The target is a chaperone protein from Yersinia.

Target sequence: MDESSQLLLQYFATYPHEEGDYININGEYIVYIDTNDDKAELICPFTPVPQQYDSLLQLLSYNYGSKVIFSAADGLVLATTYIDMNDEAEQITEQFQRYLAYIVQTKEQVAYL

Starting antibody Fv: VH: EVQLVQSGAEVKKPGASVKVSCKASGYTFTMSYMHWVRQAPGQGLEWMGRIDPSDGDTNYAQKFQGRVTMTRDTSISTAYMELSRLRSDDTAVYYCARNTIDYWGQGTLVTVSS VL: QSVLTQPPSVSEAPRQRVTISCSGSSSKRRLYAEHWYQQLPGKAPKLLIYYAIRRPAGVSDRFSGSKSGTSASLAISGLQSEDEADYYCAALNLRTSSAVFGGGTKLTVL

All structures and changes in binding described here came from computational predictions of each variant's interface, and none was measured.

In round 1, putting H:T100Y into the binder raised its predicted affinity. (H: and L: mark the heavy and light chains, each numbered sequentially; unprefixed residues are the target's.) In CDR-H3, H:Thr100 had rested against Asp74 and hydrogen-bonded to it through the backbone. Tyrosine kept a backbone bond and also reached Gly75 and Leu76, so the gain probably came from its broad ring covering more of this loop and strand. The variant became the template.

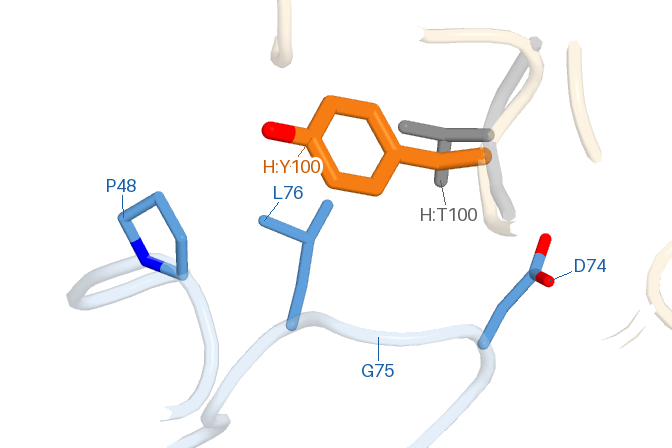
H:T100Y near Asp74, Gly75 and Leu76, with the old binder overlaid on the new pose, the old side chain gray, the new one orange and target residues blue. Dashes in these pictures mark polar contacts in a single prediction; the text follows the consensus of the predictions, so the two can differ.

After L:K28R+L:S97K in round 2, the binder was predicted to hold the target far more loosely than the template did. L:Lys28 in CDR-L1 had only grazed Glu18, while L:Ser97 in CDR-L3 sat against Asp74. Positive side chains might seem to suit these acidic neighbors, but no reliable pose emerged. Lysine may have been too long for the serine's place, though neither mutation was tested alone.

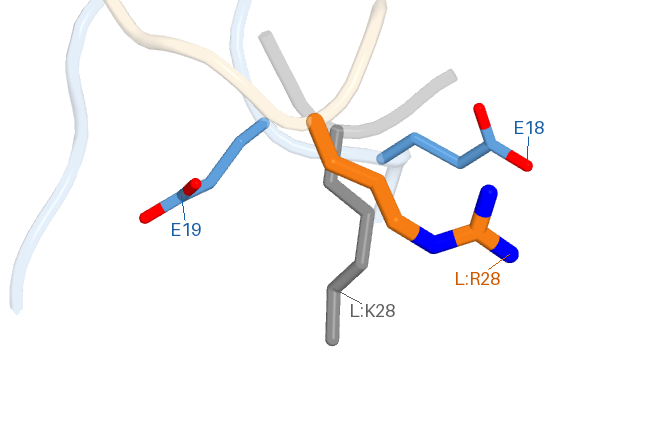
L:K28R with Glu18 and Glu19.

When L:L31H was modeled in round 3, the complex was severely destabilized. L:Leu31 in CDR-L1 had nestled against Asp34 and Ile43, and with histidine the binder could not be placed with confidence. A flat, polar ring was probably a poor substitute for a branched hydrocarbon beside Ile43.

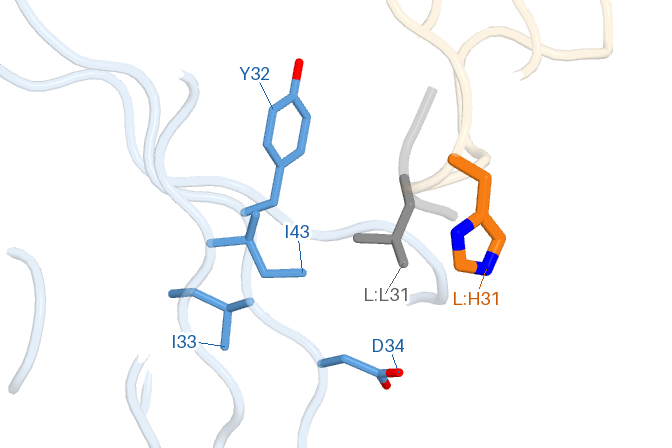
L:L31H with Tyr32, Asp34 and Ile43.

With H:Y100R+L:L31Y in round 4, the binder held the target much less firmly in the prediction, again without a dependable pose. The pair removed both the ring covering Gly75 and Leu76 and the leucine against Ile43. Either loss could have been responsible, although round 3 had already suggested that rings fit poorly at L:31.

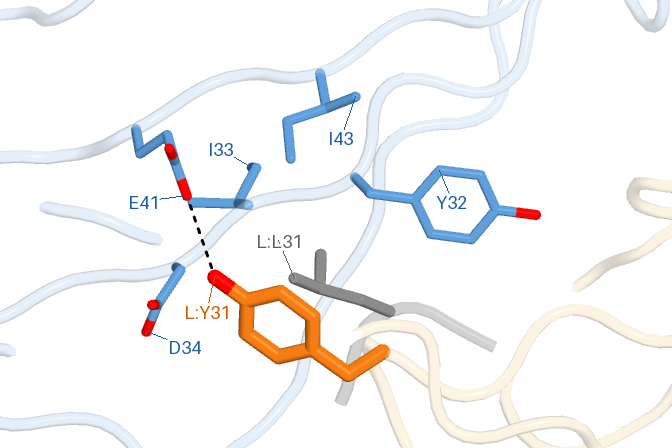
L:L31Y with Tyr32, Asp34, Glu41 and Ile43.

Round 5 tried H:M31R+H:N99D: a better predicted binder, and the new template. In CDR-H1, H:Met31 had made no consistent contact, and arginine merely brushed Leu56. In CDR-H3, aspartate lay against Asp74 and Gly75 just as asparagine had. These contacts did not explain the gain, especially with a new negative charge beside Asp74.

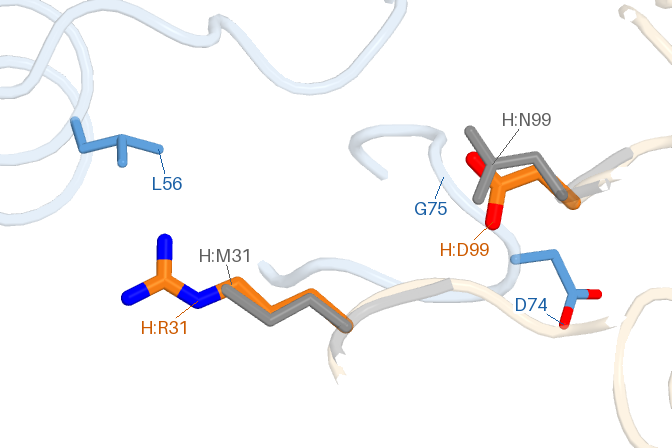
H:M31R+H:N99D with Leu56, Asp74 and Gly75.

The H:Y33S+L:A33T variant of round 6 was predicted to be the stronger binder and replaced the template. In CDR-H1, H:Tyr33 had leaned on Asp74, whereas serine hydrogen-bonded to it. L:33 in CDR-L1 only skimmed Tyr32, before and after. Elsewhere, H:Tyr100 reached Pro48, and L:Arg30 and L:Tyr32 gained hydrogen bonds to Ile33 and Tyr32, respectively. A small hydroxyl donor plausibly suited the carboxylate better than a bulky ring, but the credit belonged to the pair.

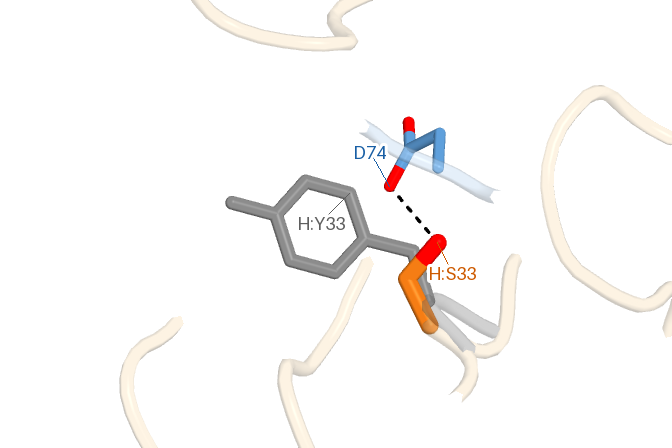
H:Y33S with Asp74.

Putting H:I101M+L:L92T into the binder in round 7 raised predicted affinity, and both were carried forward. Neither position, in CDR-H3 and CDR-L3 respectively, made steady contact with the target before or after. The framework's L:Lys67 traded a hydrogen bond to Tyr32 for packing against it. The loops may have settled differently, but the contacts offered no clear reason for the improvement.

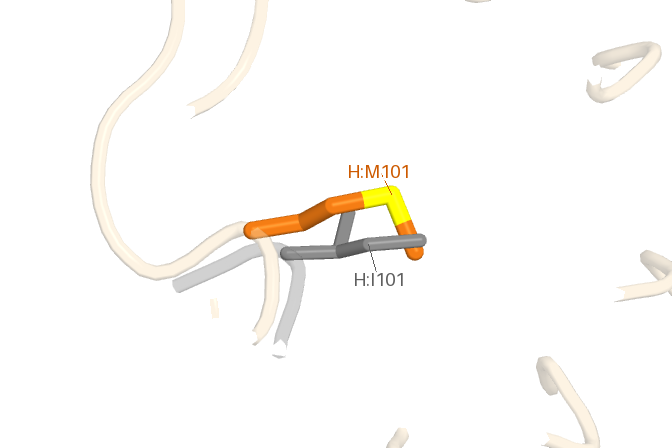
H:I101M, with no target residue close enough to draw.

After H:R50Q+L:Y32R in round 8, the modeled binder held on more loosely than the template. H:Arg50 in CDR-H2 had formed a salt bridge with Asp74. The shorter, neutral glutamine lost touch with the target, and H:His35 also lost its hydrogen bond to Asp74. In CDR-L1, arginine preserved the backbone bond from L:32 to Tyr32. The thinner network around Asp74 was the likelier cause, though it was not isolated.

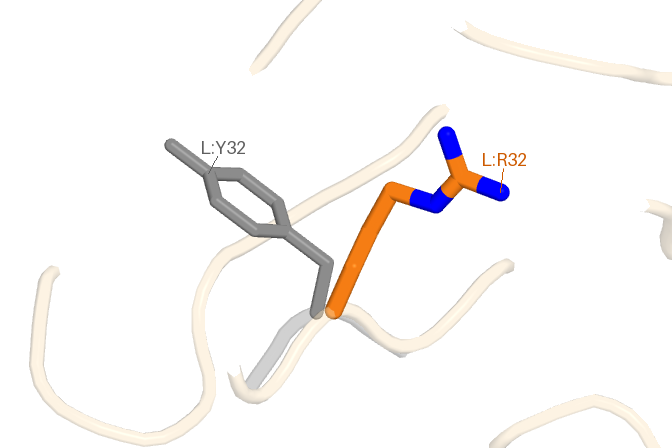
L:Y32R, with no target residue close enough to draw.

When H:S54G was modeled in round 9, the complex was essentially unaffected, and the template stayed. Neither serine nor glycine at this CDR-H2 position engaged the target, so the hydroxyl apparently had little to contribute.

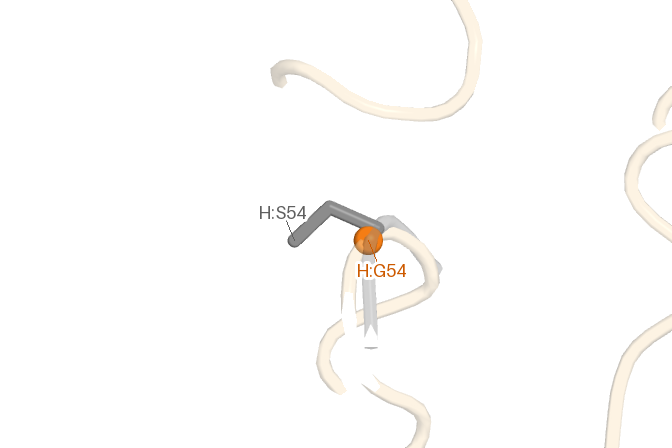
H:S54G, with no target residue close enough to draw.

With H:S33Y+H:D99H in round 10, the binder was predicted to hold the target less firmly. Restoring tyrosine turned the H:33 hydrogen bond to Asp74 back into simple packing. H:Asp99 had by now been touching Asp74 and Gly75 and hydrogen-bonding to the Gly75 backbone, but histidine kept only the packing on Gly75. H:Tyr100 also lost its backbone bond to Asp74. Together, the two rings may have crowded this loop.

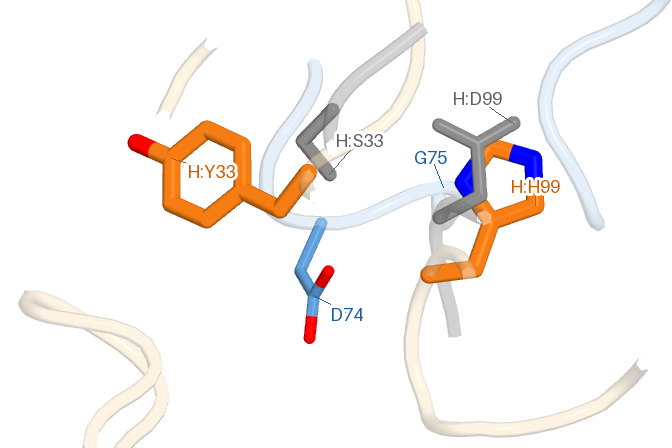
H:S33Y+H:D99H with Asp74 and Gly75.

Round 11 tried L:R30K: no real change in predicted binding, and no new template. L:Arg30 in CDR-L1 had formed a salt bridge with Asp34, while lysine only brushed Asp21 and Asp34. The bridge seemed to be worth little, although lysine did preserve the charge.

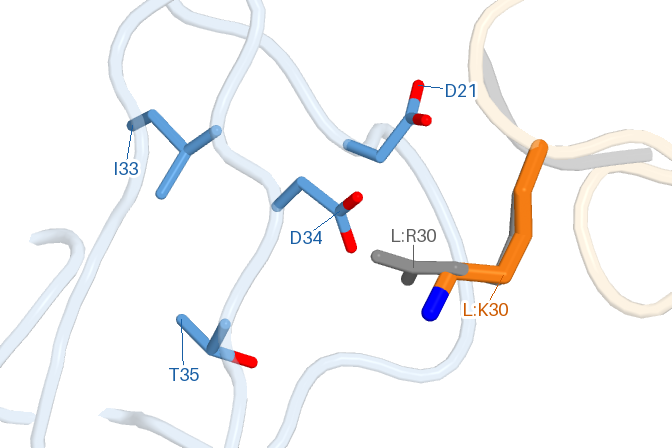
L:R30K with Asp21 and Asp34.

The H:D99N+H:Y100T variant of round 12, which restored two starting residues to the template, was the weaker predicted binder. Asparagine stayed against Asp74 and Gly75 but lacked the hydrogen bond to Gly75. Threonine retained the backbone bond to Asp74 and touched Leu76, yet gave up Pro48 and Gly75. In CDR-L2, L:Tyr51 lost its contacts with Leu76 and Val77. The result agreed with round 1 on the ring's value, though both reversions may have contributed.

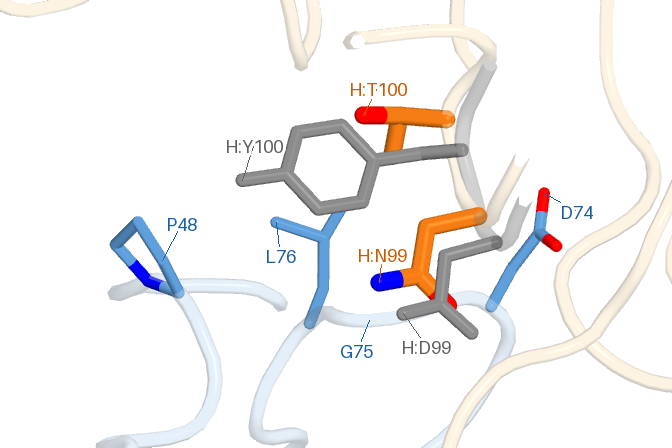
H:D99N+H:Y100T with Pro48, Asp74, Gly75 and Leu76.

When L:S26E went into the binder in round 13, predicted affinity held, and the template was kept. This CDR-L1 position had no lasting target contact as serine or glutamate, which probably explained why the extra charge was tolerated. The H:His35 bond to Asp74 disappeared and L:Lys67 regained one to Tyr32, with no evident net effect.

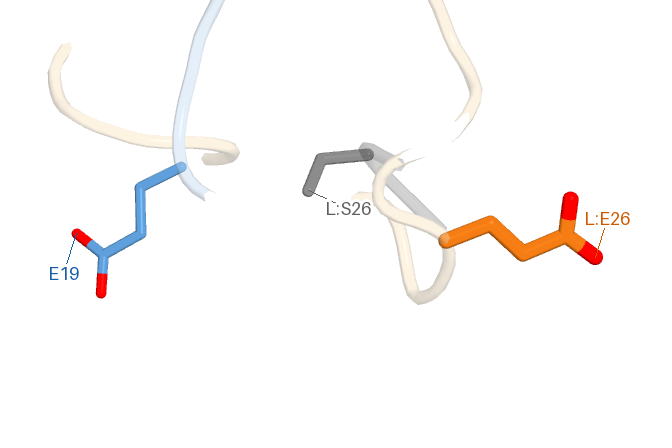
L:S26E with Glu19.

After L:S26T+L:R30G in round 14, the binder was predicted to hold on about as tightly as the template, which stayed in place. L:26 remained out of contact. Glycine abolished the salt bridge to Asp34 and only grazed Asp21, while L:Leu31 lost its contacts with Asp21 and Ile43. Even the charge at L:30 therefore looked dispensable. Leucine's advantage at L:31 apparently rested on more than touching Ile43.

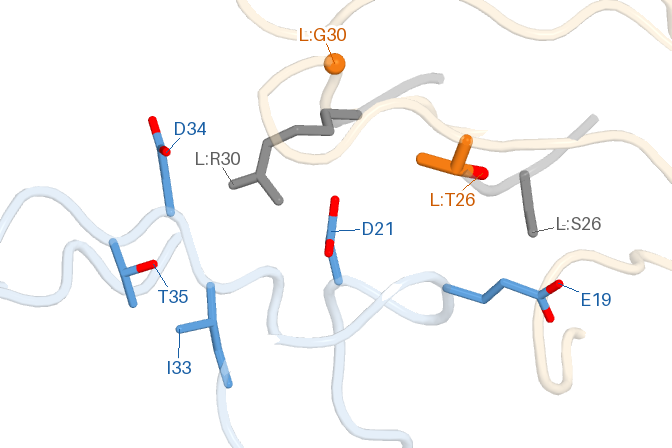
L:S26T+L:R30G with Glu19, Asp21 and Asp34.

When H:R31F+H:D99L was modeled in round 15, the complex was destabilized. Where H:Arg31 had no steady partner, phenylalanine packed against Val49, Pro50, Gln51 and Leu56. Leucine touched Pro48 and Gly75, but its side chain could not hydrogen-bond, and the bond to Gly75 vanished. H:His35 and H:Tyr100 lost their bonds to Asp74, and H:Asp52 came unfavorably close to that same-charged residue. The disruption around Asp74 seemingly outweighed the added hydrophobic contact.

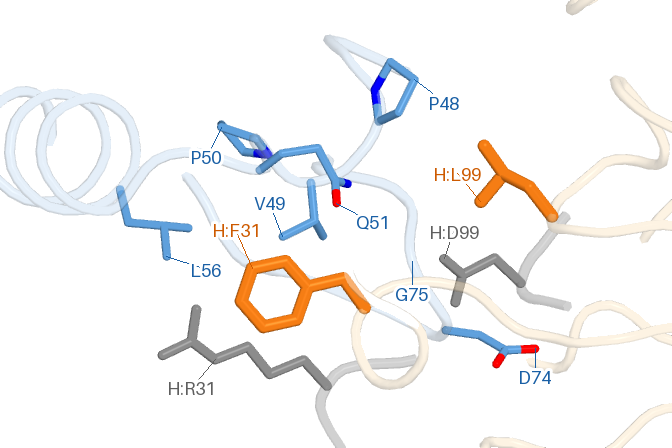
H:R31F+H:D99L with Pro48, Val49, Pro50, Gln51, Leu56, Asp74 and Gly75.

The best design was thus the round 7 template, carrying H:M31R+H:Y33S+H:N99D+H:T100Y+H:I101M+L:A33T+L:L92T. It had a confidently modeled interface and was predicted to bind far better than the starting antibody.

Final sequence: VH: EVQLVQSGAEVKKPGASVKVSCKASGYTFTRSSMHWVRQAPGQGLEWMGRIDPSDGDTNYAQKFQGRVTMTRDTSISTAYMELSRLRSDDTAVYYCARDYMDYWGQGTLVTVSS VL: QSVLTQPPSVSEAPRQRVTISCSGSSSKRRLYTEHWYQQLPGKAPKLLIYYAIRRPAGVSDRFSGSKSGTSASLAISGLQSEDEADYYCAATNLRTSSAVFGGGTKLTVL

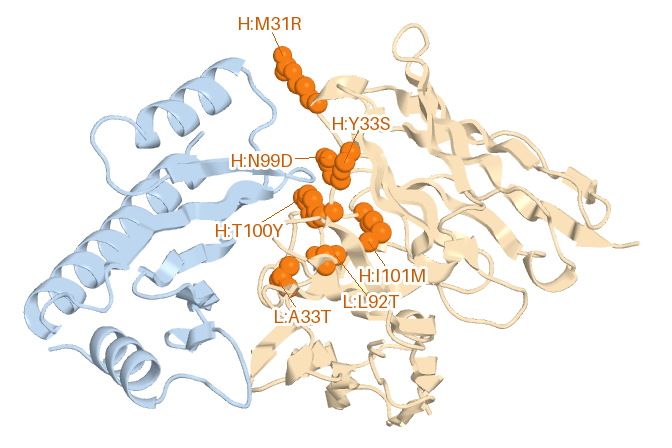
The final complex, with the target pale blue, the binder pale orange and side chains that differ from the start shown as orange spheres.

Against this target, the predictions favored surrounding Asp74 with polar partners: small hydroxyls at H:33 and L:97, histidine at H:35 and arginine at H:50. Beside them, they favored aspartate at H:99 for the Gly75 backbone and tyrosine at H:100 over Pro48, Gly75 and Leu76. Of these choices, only the tyrosine was tested alone.

On the light chain, the predictions favored keeping leucine at L:31 against Tyr32, Asp34 and Ile43. Other support went untested: L:Tyr50, L:Tyr51, L:Ile53 and L:Leu94 covered hydrophobic strand residues, L:Arg95 paired with Asp34 and Glu41, and framework positions L:67 to L:69 held Tyr22. H:54, L:26 and L:30 tolerated the changes tried. The things to avoid were rings at L:31, bulkier residues at H:33, H:99 or L:97, and trading the polar network around Asp74 for extra packing elsewhere.